User: The target is the bulb-type lectin domain of Arabidopsis thaliana G-type lectin S-receptor-like serine/threonine-protein kinase At1g11300.

Target sequence: QERAFFSGKLNDSETIVSSFRTFRFGFFSPVNSTSRYAGIWYNSVSVQTVIWVANKDKPINDSSGVISVSQDGNLVVTDGQRRVLWSTNVSTQASANSTVAELLDSGNLVLKEASSDAYLWESF

Starting antibody Fv, numbered sequentially along the heavy (HC) and light (LC) chains: VH: QVQLQESGPGLVKPSQTLSLTCSFSGFSLSTSVLGVGWIRQPSGKGLEWLAHIFRRDDKLYNPSLKSRLTISKDTSKNQVSLKITSVTAADTAVYFCARRNLKGPGLDSWGQGTLVTVSS VL: DIQMTQSTSSLSASVGDRVTITCRASQSIFNSLNWYQQKPGKAVKLLIYWASRLQSGVPSRFSGSGSGTDYTLTISSLQQEDFATYFCQQEFNGRMTFGQGTKLEIK

Predicted structure:
């Protein structure tokens, strides 16, 4: 089934969904636009209802975008040329293998070590 | 059907901790809502969001006040509580609790509010 | 934080008038904008969510519009019960902020 967390990559067609399926995180385009943004929206509302956007100043103009946990344990949005368009940019000793991104039913996206309850970063 | 009601001390002295309780009916944090939160309104002023708490104990706080706020819940009693430490006259306000519904944005049900005055 | 500005703090109108109340965000909020009605001694009431969606039980004379940074609430034919204070509120980025309010008074 769909997952509320990931530790690798999400490509343009992939999403995660919060445990009670209230919110979804992944790439979207605003109505009447081909621009791609990584963001969080209400999963079951028929009108696109976005509550957070990562790369709001640097849209991607095609389907090449990737959301990933980088080698240094940060969540990043990159384009097809591997340019980093947005990053959590936290200073930590965590690595990609020990770090997960999780979408909570509050709509908050959090970055944490798999073995810890403490957040390295949160979207809200 | 859905109802929320705030209770608080009425009067609190400066430097003390303000404790508020929201009791609600017609829904449960265990099954059906995004969260219950607190909003305040100082006399003659606008509304200020304070905090929200959700079913899985996830919490969001107004960042300008976060160091002074603690939100908690008792799901079995249908209650959400807020504590504000080190109060001053600036914390005098009407305090509301309100809920966020699963089906859309916005605070779709509010309590009537309870006045808290911080005074010597 | 995203600042919400309601440039008009008080507005006088008569029953039957068409009234518009404006709200501006300090940055684009992607239609994540709600409108509330507040009357003394009564619970705050959600009127409009997601910029233009009418909350259940709210009369059709209320409507919302806007996009980007600029939003409006319209009451098409003002009724006696509509004299109240109206707040806009954004919830983009998960942190709620409210406009200062616009008090609608009898002319």
């Amino acid at each position: 089934q769909e997952r509320a967390f990931f530790s690798g990559k999400l490509n343009d067609s992939e999403t995660i969904v919060s445990s009670f399926r209230t919110f979804r995180f992944g790439f979207f385009s605003p109505v009447n636009s081909t621009s791609r943004y990584a963001g969080i929206w209400y999963n079951s509302v028929s009108v696109q209802t976005v509550i957070w956007v990562a790369n709001k100043d640097k849209p991607i103009n095609d389907s090449s975008g990737v959301i990933s946990v980088s080698q240094d344990g940060n969540l990043v949005v990159t384009d097809g040329q591997r340019r980093v368009l947005w990053s959590t940019n936290v200073s930590t000793q965590a690595s990609a293998n020990s770090t997960v991104a999780e979408l909570l039913d509050s709509g908050n996206l959090v970055l944490k070590e798999a073995s810890s309850d403490a957040y390295l970063w949160e979207s809200f | 059907q859905v109802q929320l009601q705030e209770s608080g001390p009425g009067l609190v002295k400066p430097s003390q901790t303000l404790s508020l309780t929201c009791s609600f009916s017609g829904f449960s944090l265990s099954t059906s809502v995004l969260g219950v939160g607190w909003i305040r309104q100082p006399s003659g002023k606008g509304l200020e969001w304070l905090a929200h708490i959700f079913r899985r104990d996830d919490k969001l706080y107004n960042p300008s006040l976060k160091s002074r706020l603690t939100i908690s819940k008792d799901t079995s009693k249908n209650q959400v509580s807020l504590k504000i430490t080190s109060v001053t006259a600036a914390d005098t306000a009407v305090y509301f609790c309100a809920r966020r519904n699963l089906k859309g944005p916005g605070l779709d049900s509010w309590g009537q509010g309870t006045l808290v005055t911080v005074s010597s | 934080d995203i600042q919400m500005t309601q440039s008009t703090s008080s507005l006088s109108a008569s029953v039957g008038d068409r009234v518009t109340i404006t709200c501006r965000a300090s940055q684009s909020i992607f239609n994540s904008l709600n409108w509330y009605q507040q009357k003394p001694g009564k619970a705050v009431k959600l009127l409009i969510y997601w910029a233009s969606r009418l909350q259940s039980g709210v009369p059709s004379r209320f409507s919302g519009s806007g996009s980007g940074t600029d939003y409006t609430l319209t009451i098409s034919s003002l009724q006696q019960e509509d004299f109240a204070t109206y707040f806009c509120q954004q919830e983009f980025n998960g942190r709620m902020t409210f406009g200062q309010g616009t008090k609608l008074e009898i002319k």

Advisor: All structures and outcomes here are computed predictions about the interface, not measurements.

User: Round 1 makes HC p.Arg55Phe and p.Asp58Glu. What happens?

Advisor: HC Arg55 rests against target Phe20, and HC Asp58 hydrogen-bonds to target Ser106. Predicted binding is improved, so both substitutions enter the running best. The phenylalanine still meets Phe20, while the glutamate keeps the bond and reaches target Leu104. Aromatic packing or longer reach could explain the gain.

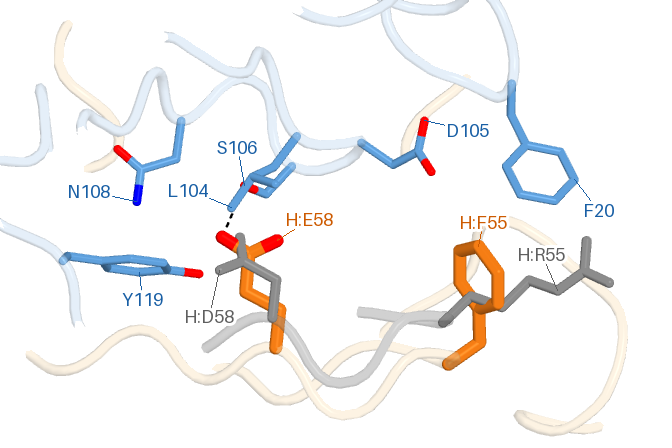
HC p.Arg55Phe and p.Asp58Glu near target Phe20, Leu104 and Ser106, with old side chains gray, new ones orange and target residues blue. These views use one predicted model apiece and draw its polar contacts as dashes; a bond that most other predictions lack is treated as absent in the text.

User: What about HC p.Gly104Thr with LC p.Asn93Gly in round 2?

Advisor: HC Gly104 grazes target Tyr42; LC Asn93 pairs backbone to backbone with target Ile51. The modelled interaction gets much weaker. That pairing survives and the threonine only skims the target, but LC Phe30 and Asn31 lose hydrogen bonds. Moving glycines may disturb loop shape.

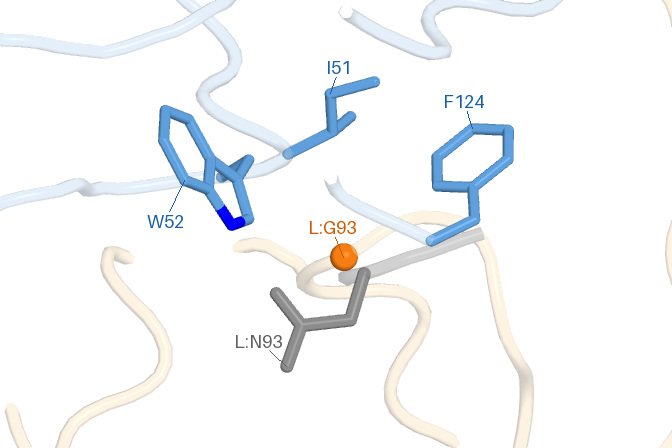
LC p.Asn93Gly beside target Ile51, Trp52 and Phe124.

User: Round 3 tries HC p.Glu58Asp and LC p.Met96Leu.

Advisor: HC Glu58 contacts target Leu104 and Ser106; LC Met96 has no lasting contact. Predicted binding is essentially unchanged, and the running best stays. The aspartate keeps the Ser106 bond and the leucine stays uninvolved, suggesting either acid can serve.

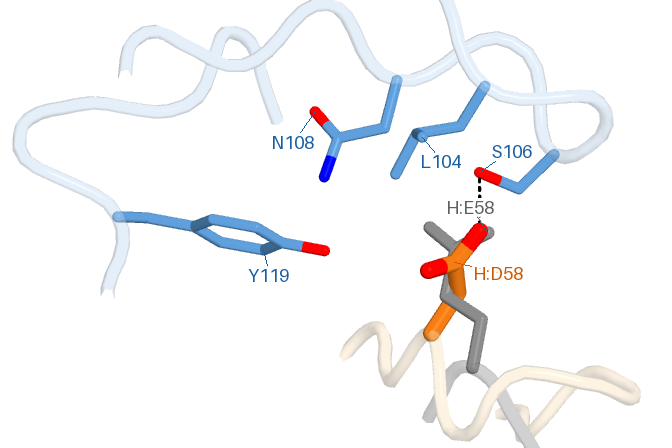
HC p.Glu58Asp near target Leu104 and Ser106.

User: And round 4, HC p.Glu58Tyr with LC p.Asn31Leu and p.Asn93Met?

Advisor: The old residues hydrogen-bond to target Ser106, Gln48 and Ile51, respectively. The predicted effect is strongly negative. The methionine keeps its backbone bond and adds target Trp52 and Phe124, but the tyrosine packs without bonding and the leucine disengages. HC Arg56 also loses its salt bridge to target Asp105. Polar losses may outweigh the added packing.

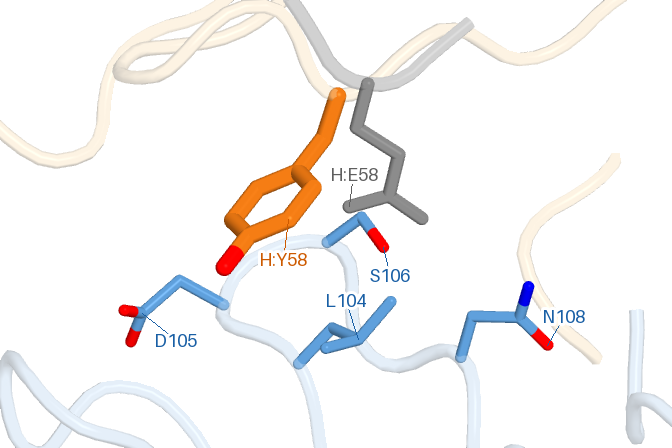
HC p.Glu58Tyr beside target Leu104, Asp105 and Ser106.

User: Round 5 pairs HC p.Lys103Tyr with LC p.Gly94Val.

Advisor: HC Lys103 hydrogen-bonds to target Phe20's backbone; LC Gly94 brushes target Ile51 and Phe124. This variant is far inferior by the score. It cannot be placed reliably on the target, so contacts offer no explanation.

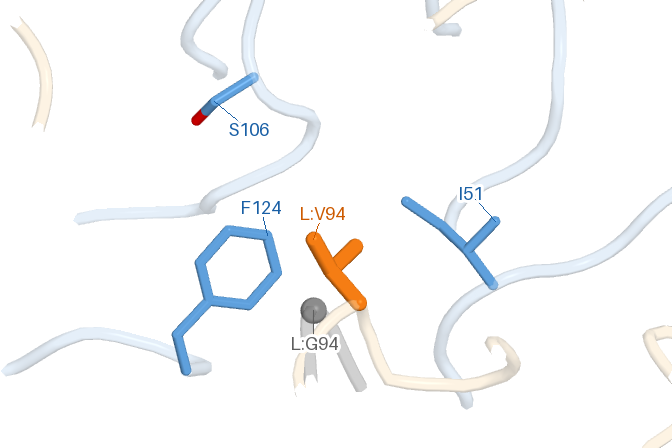
LC p.Gly94Val with target Ile51, Ser106 and Phe124.

User: How do LC p.Gln27Trp, p.Asn31Gly and p.Trp50Val fare in round 6?

Advisor: LC Gln27 grazes target Lys56, LC Asn31 contacts target Val47 and Gln48, and LC Trp50 covers target Tyr42, Val45 and Thr49. The modelled interaction gets stronger, and all three carry forward. The new tryptophan lies against target Val53 and Lys56, the glycine lets go, and the valine retains Thr49. Fresh packing, including HC Val33 against target Thr22, may outweigh the losses, though no substitution is isolated.

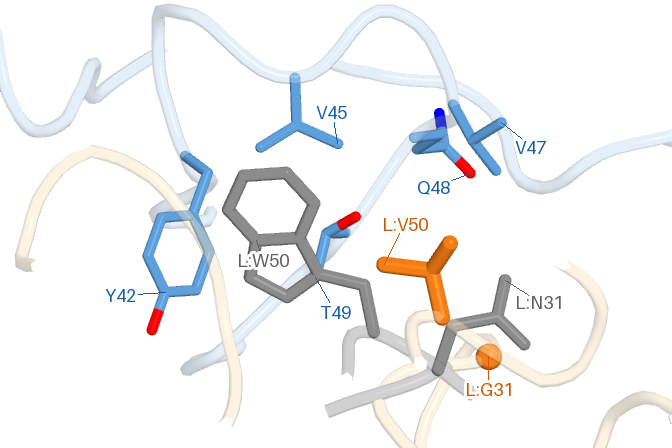
LC p.Trp50Val and p.Asn31Gly near target Tyr42, Val47, Gln48 and Thr49.

User: Round 7 brings HC p.Val33Phe, p.Arg56Trp and p.Glu58Ser.

Advisor: HC Val33 touches target Phe20 and Thr22, HC Arg56 pairs with target Asp105, and HC Glu58 bonds to target Ser106. Predicted binding is sharply reduced. No dependable arrangement of the complex emerges, leaving the cause uncertain.

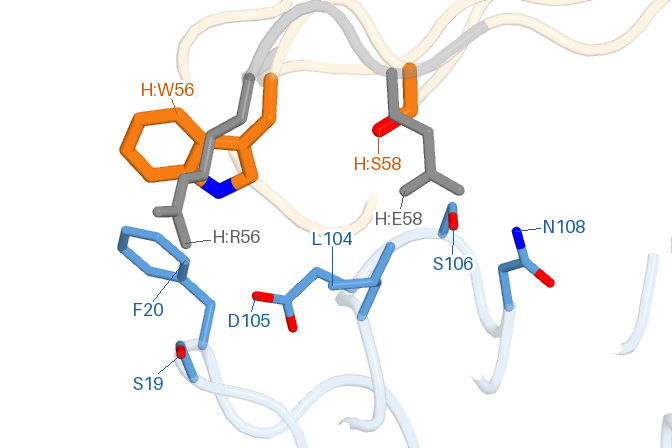
HC p.Glu58Ser and p.Arg56Trp with target Phe20, Asp105 and Ser106.

User: What do HC p.Arg100Phe and p.Pro105Tyr do in round 8?

Advisor: HC Arg100 hydrogen-bonds to target Tyr42, and HC Pro105 sits against target Tyr42 and Thr49. The predicted effect is negative. The phenylalanine scarcely reaches Tyr42, and the new tyrosine finds no stable partner. The lost bond or proline's compact shape may matter.

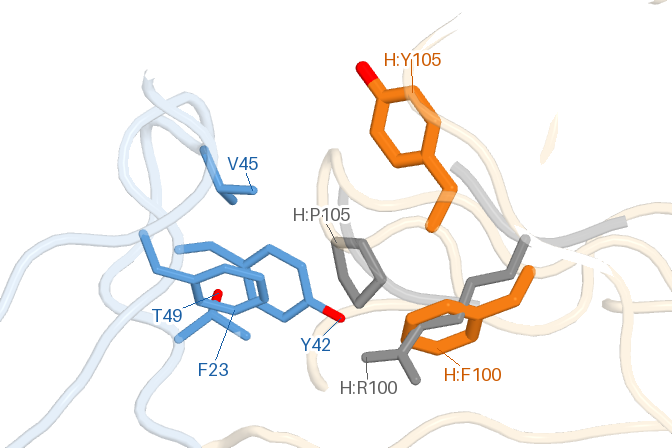
HC p.Arg100Phe and p.Pro105Tyr near target Tyr42 and Thr49.

User: Round 9 combines HC p.Glu58Leu and p.Leu102Glu with LC p.Ser32Leu.

Advisor: HC Glu58 bonds to target Ser106, HC Leu102 touches target Thr22 and Ser106, and LC Ser32 bonds to target Val50's backbone. The modelled interaction gets far weaker. The binder shifts, both hydrogen bonds give way to packing alone, and the new glutamate disengages. These positions may suit their previous polarity better.

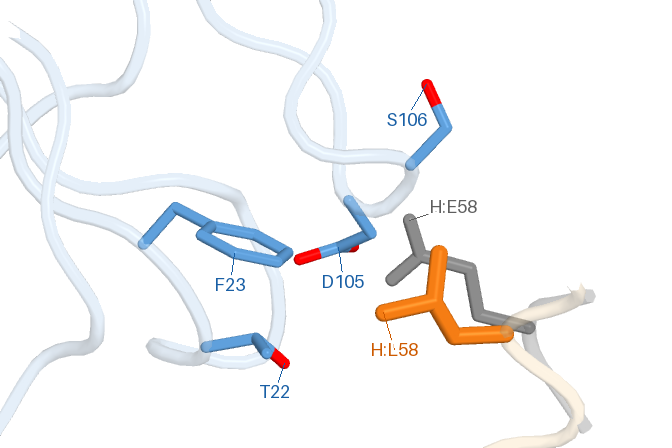
HC p.Glu58Leu near target Phe23 and Ser106, with the old binder overlaid on the new pose.

User: And HC p.Arg56Asp with LC p.Trp27Gln in round 10?

Advisor: HC Arg56 contacts target Phe20 and Asp105; LC Trp27 contacts target Val53 and Lys56. The result is inferior by the score. The binder sits differently, its aspartate forming a salt bridge with target Arg21 and its glutamine skimming target Tyr119. Repulsion from Asp105 or lost tryptophan packing could be responsible.

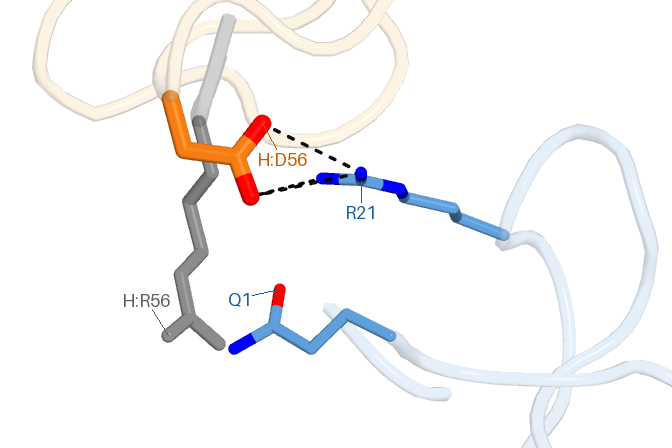
HC p.Arg56Asp near target Gln1 and Arg21, with the old binder overlaid on the new pose.

User: Round 11 is LC p.Ile29Met alone.

Advisor: LC Ile29 only brushes target Val50. Predicted binding is improved, giving a new running best. The methionine reaches target Tyr37, and LC Glu91 gains packing against target Tyr42 and Ile51, although LC Ser32 loses its hydrogen bond. A flexible, unbranched side chain may help the light chain settle.

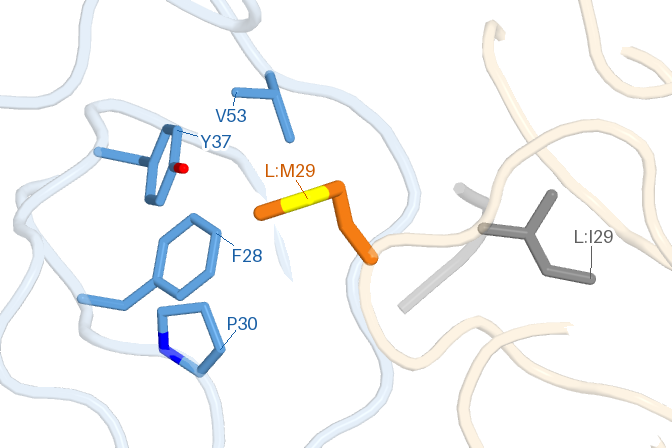
LC p.Ile29Met among target Phe28, Pro30, Tyr37 and Val53.

User: What of round 12, HC p.Glu58Gln with LC p.Met29Tyr and p.Asn93Ser?

Advisor: The old residues' target partners include Ser106, Tyr37 and Ile51, respectively. The predicted effect is roughly neutral, so nothing is kept. The glutamine and serine preserve the existing hydrogen bonds, the serine adds a bond to target Ser123, and the tyrosine meets target Val50 instead of Tyr37. HC position 58 may depend more on bonding than on charge.

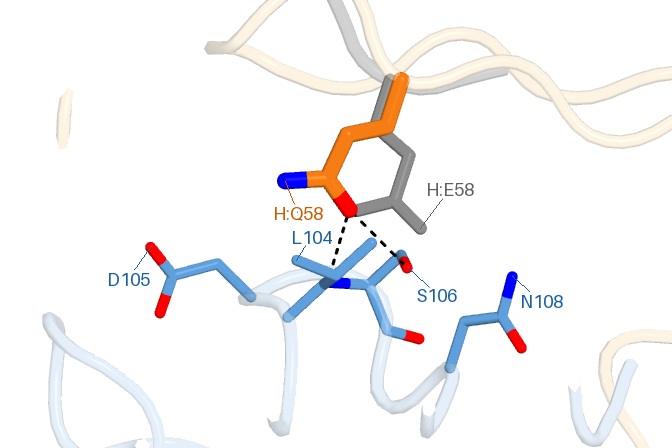
HC p.Glu58Gln beside target Leu104 and Ser106.

User: Round 13 tries LC p.Gly31His.

Advisor: LC Gly31 lightly touches target Val50. Predicted binding is about unchanged, and glycine stays. The histidine contacts target Val47 and bonds to target Gln48's backbone, but LC Val50 and Glu91 lose packing, perhaps cancelling the gain.

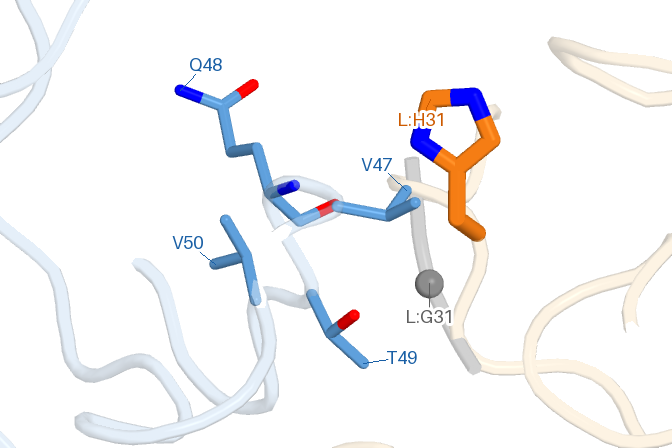
LC p.Gly31His alongside target Val47 through Val50.

User: Round 14 makes HC p.Phe54Tyr with LC p.Met29Trp and p.Gly31Ser. What follows?

Advisor: HC Phe54 meets target Ser106, LC Met29 meets target Tyr37, and LC Gly31 grazes target Val50. The modelled interaction gets weaker. Each new residue touches more of the target, the tryptophan spreading across its Phe28, Pro30, Tyr37, Val53 and Lys56. However, HC Val33, Phe55 and Glu58 each lose some earlier packing, so the added bulk may unsettle the fit elsewhere.

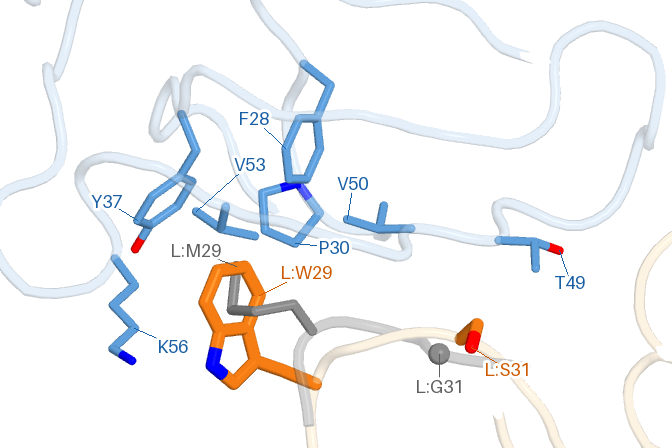
LC p.Met29Trp and p.Gly31Ser near target Tyr37, Thr49, Val50 and Val53.

User: And HC p.Ser32Val in round 15?

Advisor: HC Ser32 lies against target Phe20. The variant is about level by the score and is not adopted. The valine keeps the same contact, which may explain the tie.

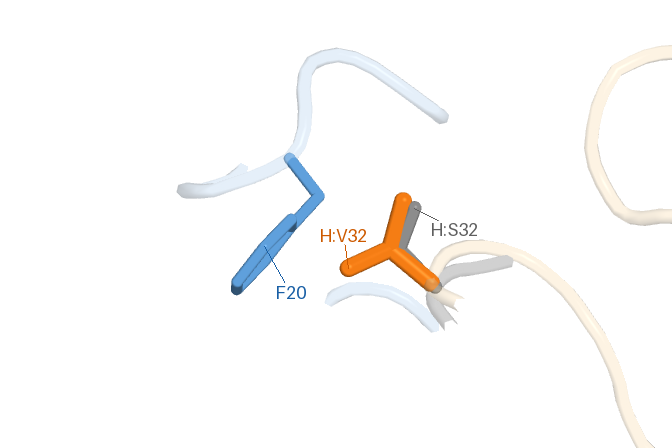
HC p.Ser32Val beside target Phe20.

User: Which design is best overall?

Advisor: The round 11 design, whose predicted binding is greatly improved over the start, with a confidently modelled interface. It carries HC p.Arg55Phe and p.Asp58Glu, plus LC p.Gln27Trp, p.Ile29Met, p.Asn31Gly and p.Trp50Val.

Its sequence: VH: QVQLQESGPGLVKPSQTLSLTCSFSGFSLSTSVLGVGWIRQPSGKGLEWLAHIFFRDEKLYNPSLKSRLTISKDTSKNQVSLKITSVTAADTAVYFCARRNLKGPGLDSWGQGTLVTVSS VL: DIQMTQSTSSLSASVGDRVTITCRASWSMFGSLNWYQQKPGKAVKLLIYVASRLQSGVPSRFSGSGSGTDYTLTISSLQQEDFATYFCQQEFNGRMTFGQGTKLEIK

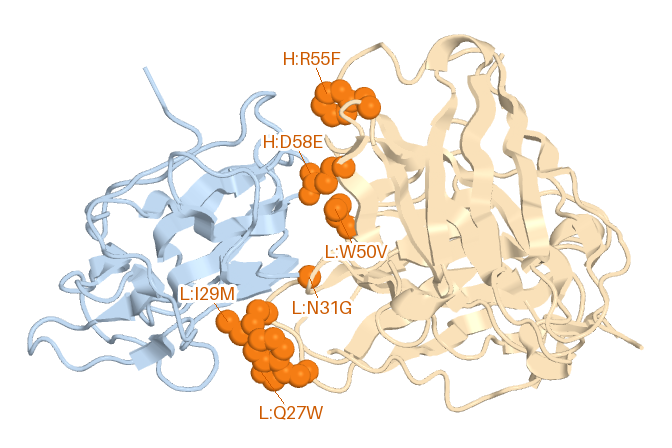
The whole final complex, target pale blue and binder pale orange, with side chains that differ from the start as orange spheres.

User: What does this target want from a binder?

Advisor: The predictions favor nonpolar packing combined with well-placed polar bonds. Around target Phe20 and Asp105, that means an aromatic HC Phe55 and a positive HC Arg56. HC position 58 appears to need a hydrogen-bond partner for target Ser106, with glutamate, aspartate and glutamine all tolerated. Nonpolar HC Leu102 covers target Thr22 and Phe23, while target Tyr42 bonds with HC Arg100 and LC Glu91 and rests against compact HC Pro105.

On the light chain, they favor flexible Met29 against target Tyr37, the only gain traced to a single substitution. Aromatic LC Trp27 meets target Lys56, and LC Phe92 covers target Ile51 through Val53. LC Phe30 and Asn93 pair through their backbones with target Val50 and Ile51.

The predictions disfavor variants with tyrosine, leucine or serine at HC 58, acids at HC 56 or 102, or aromatics at HC 100 and 105, though each came with other substitutions. Above all, they argue against trading existing hydrogen bonds and salt bridges for bulk.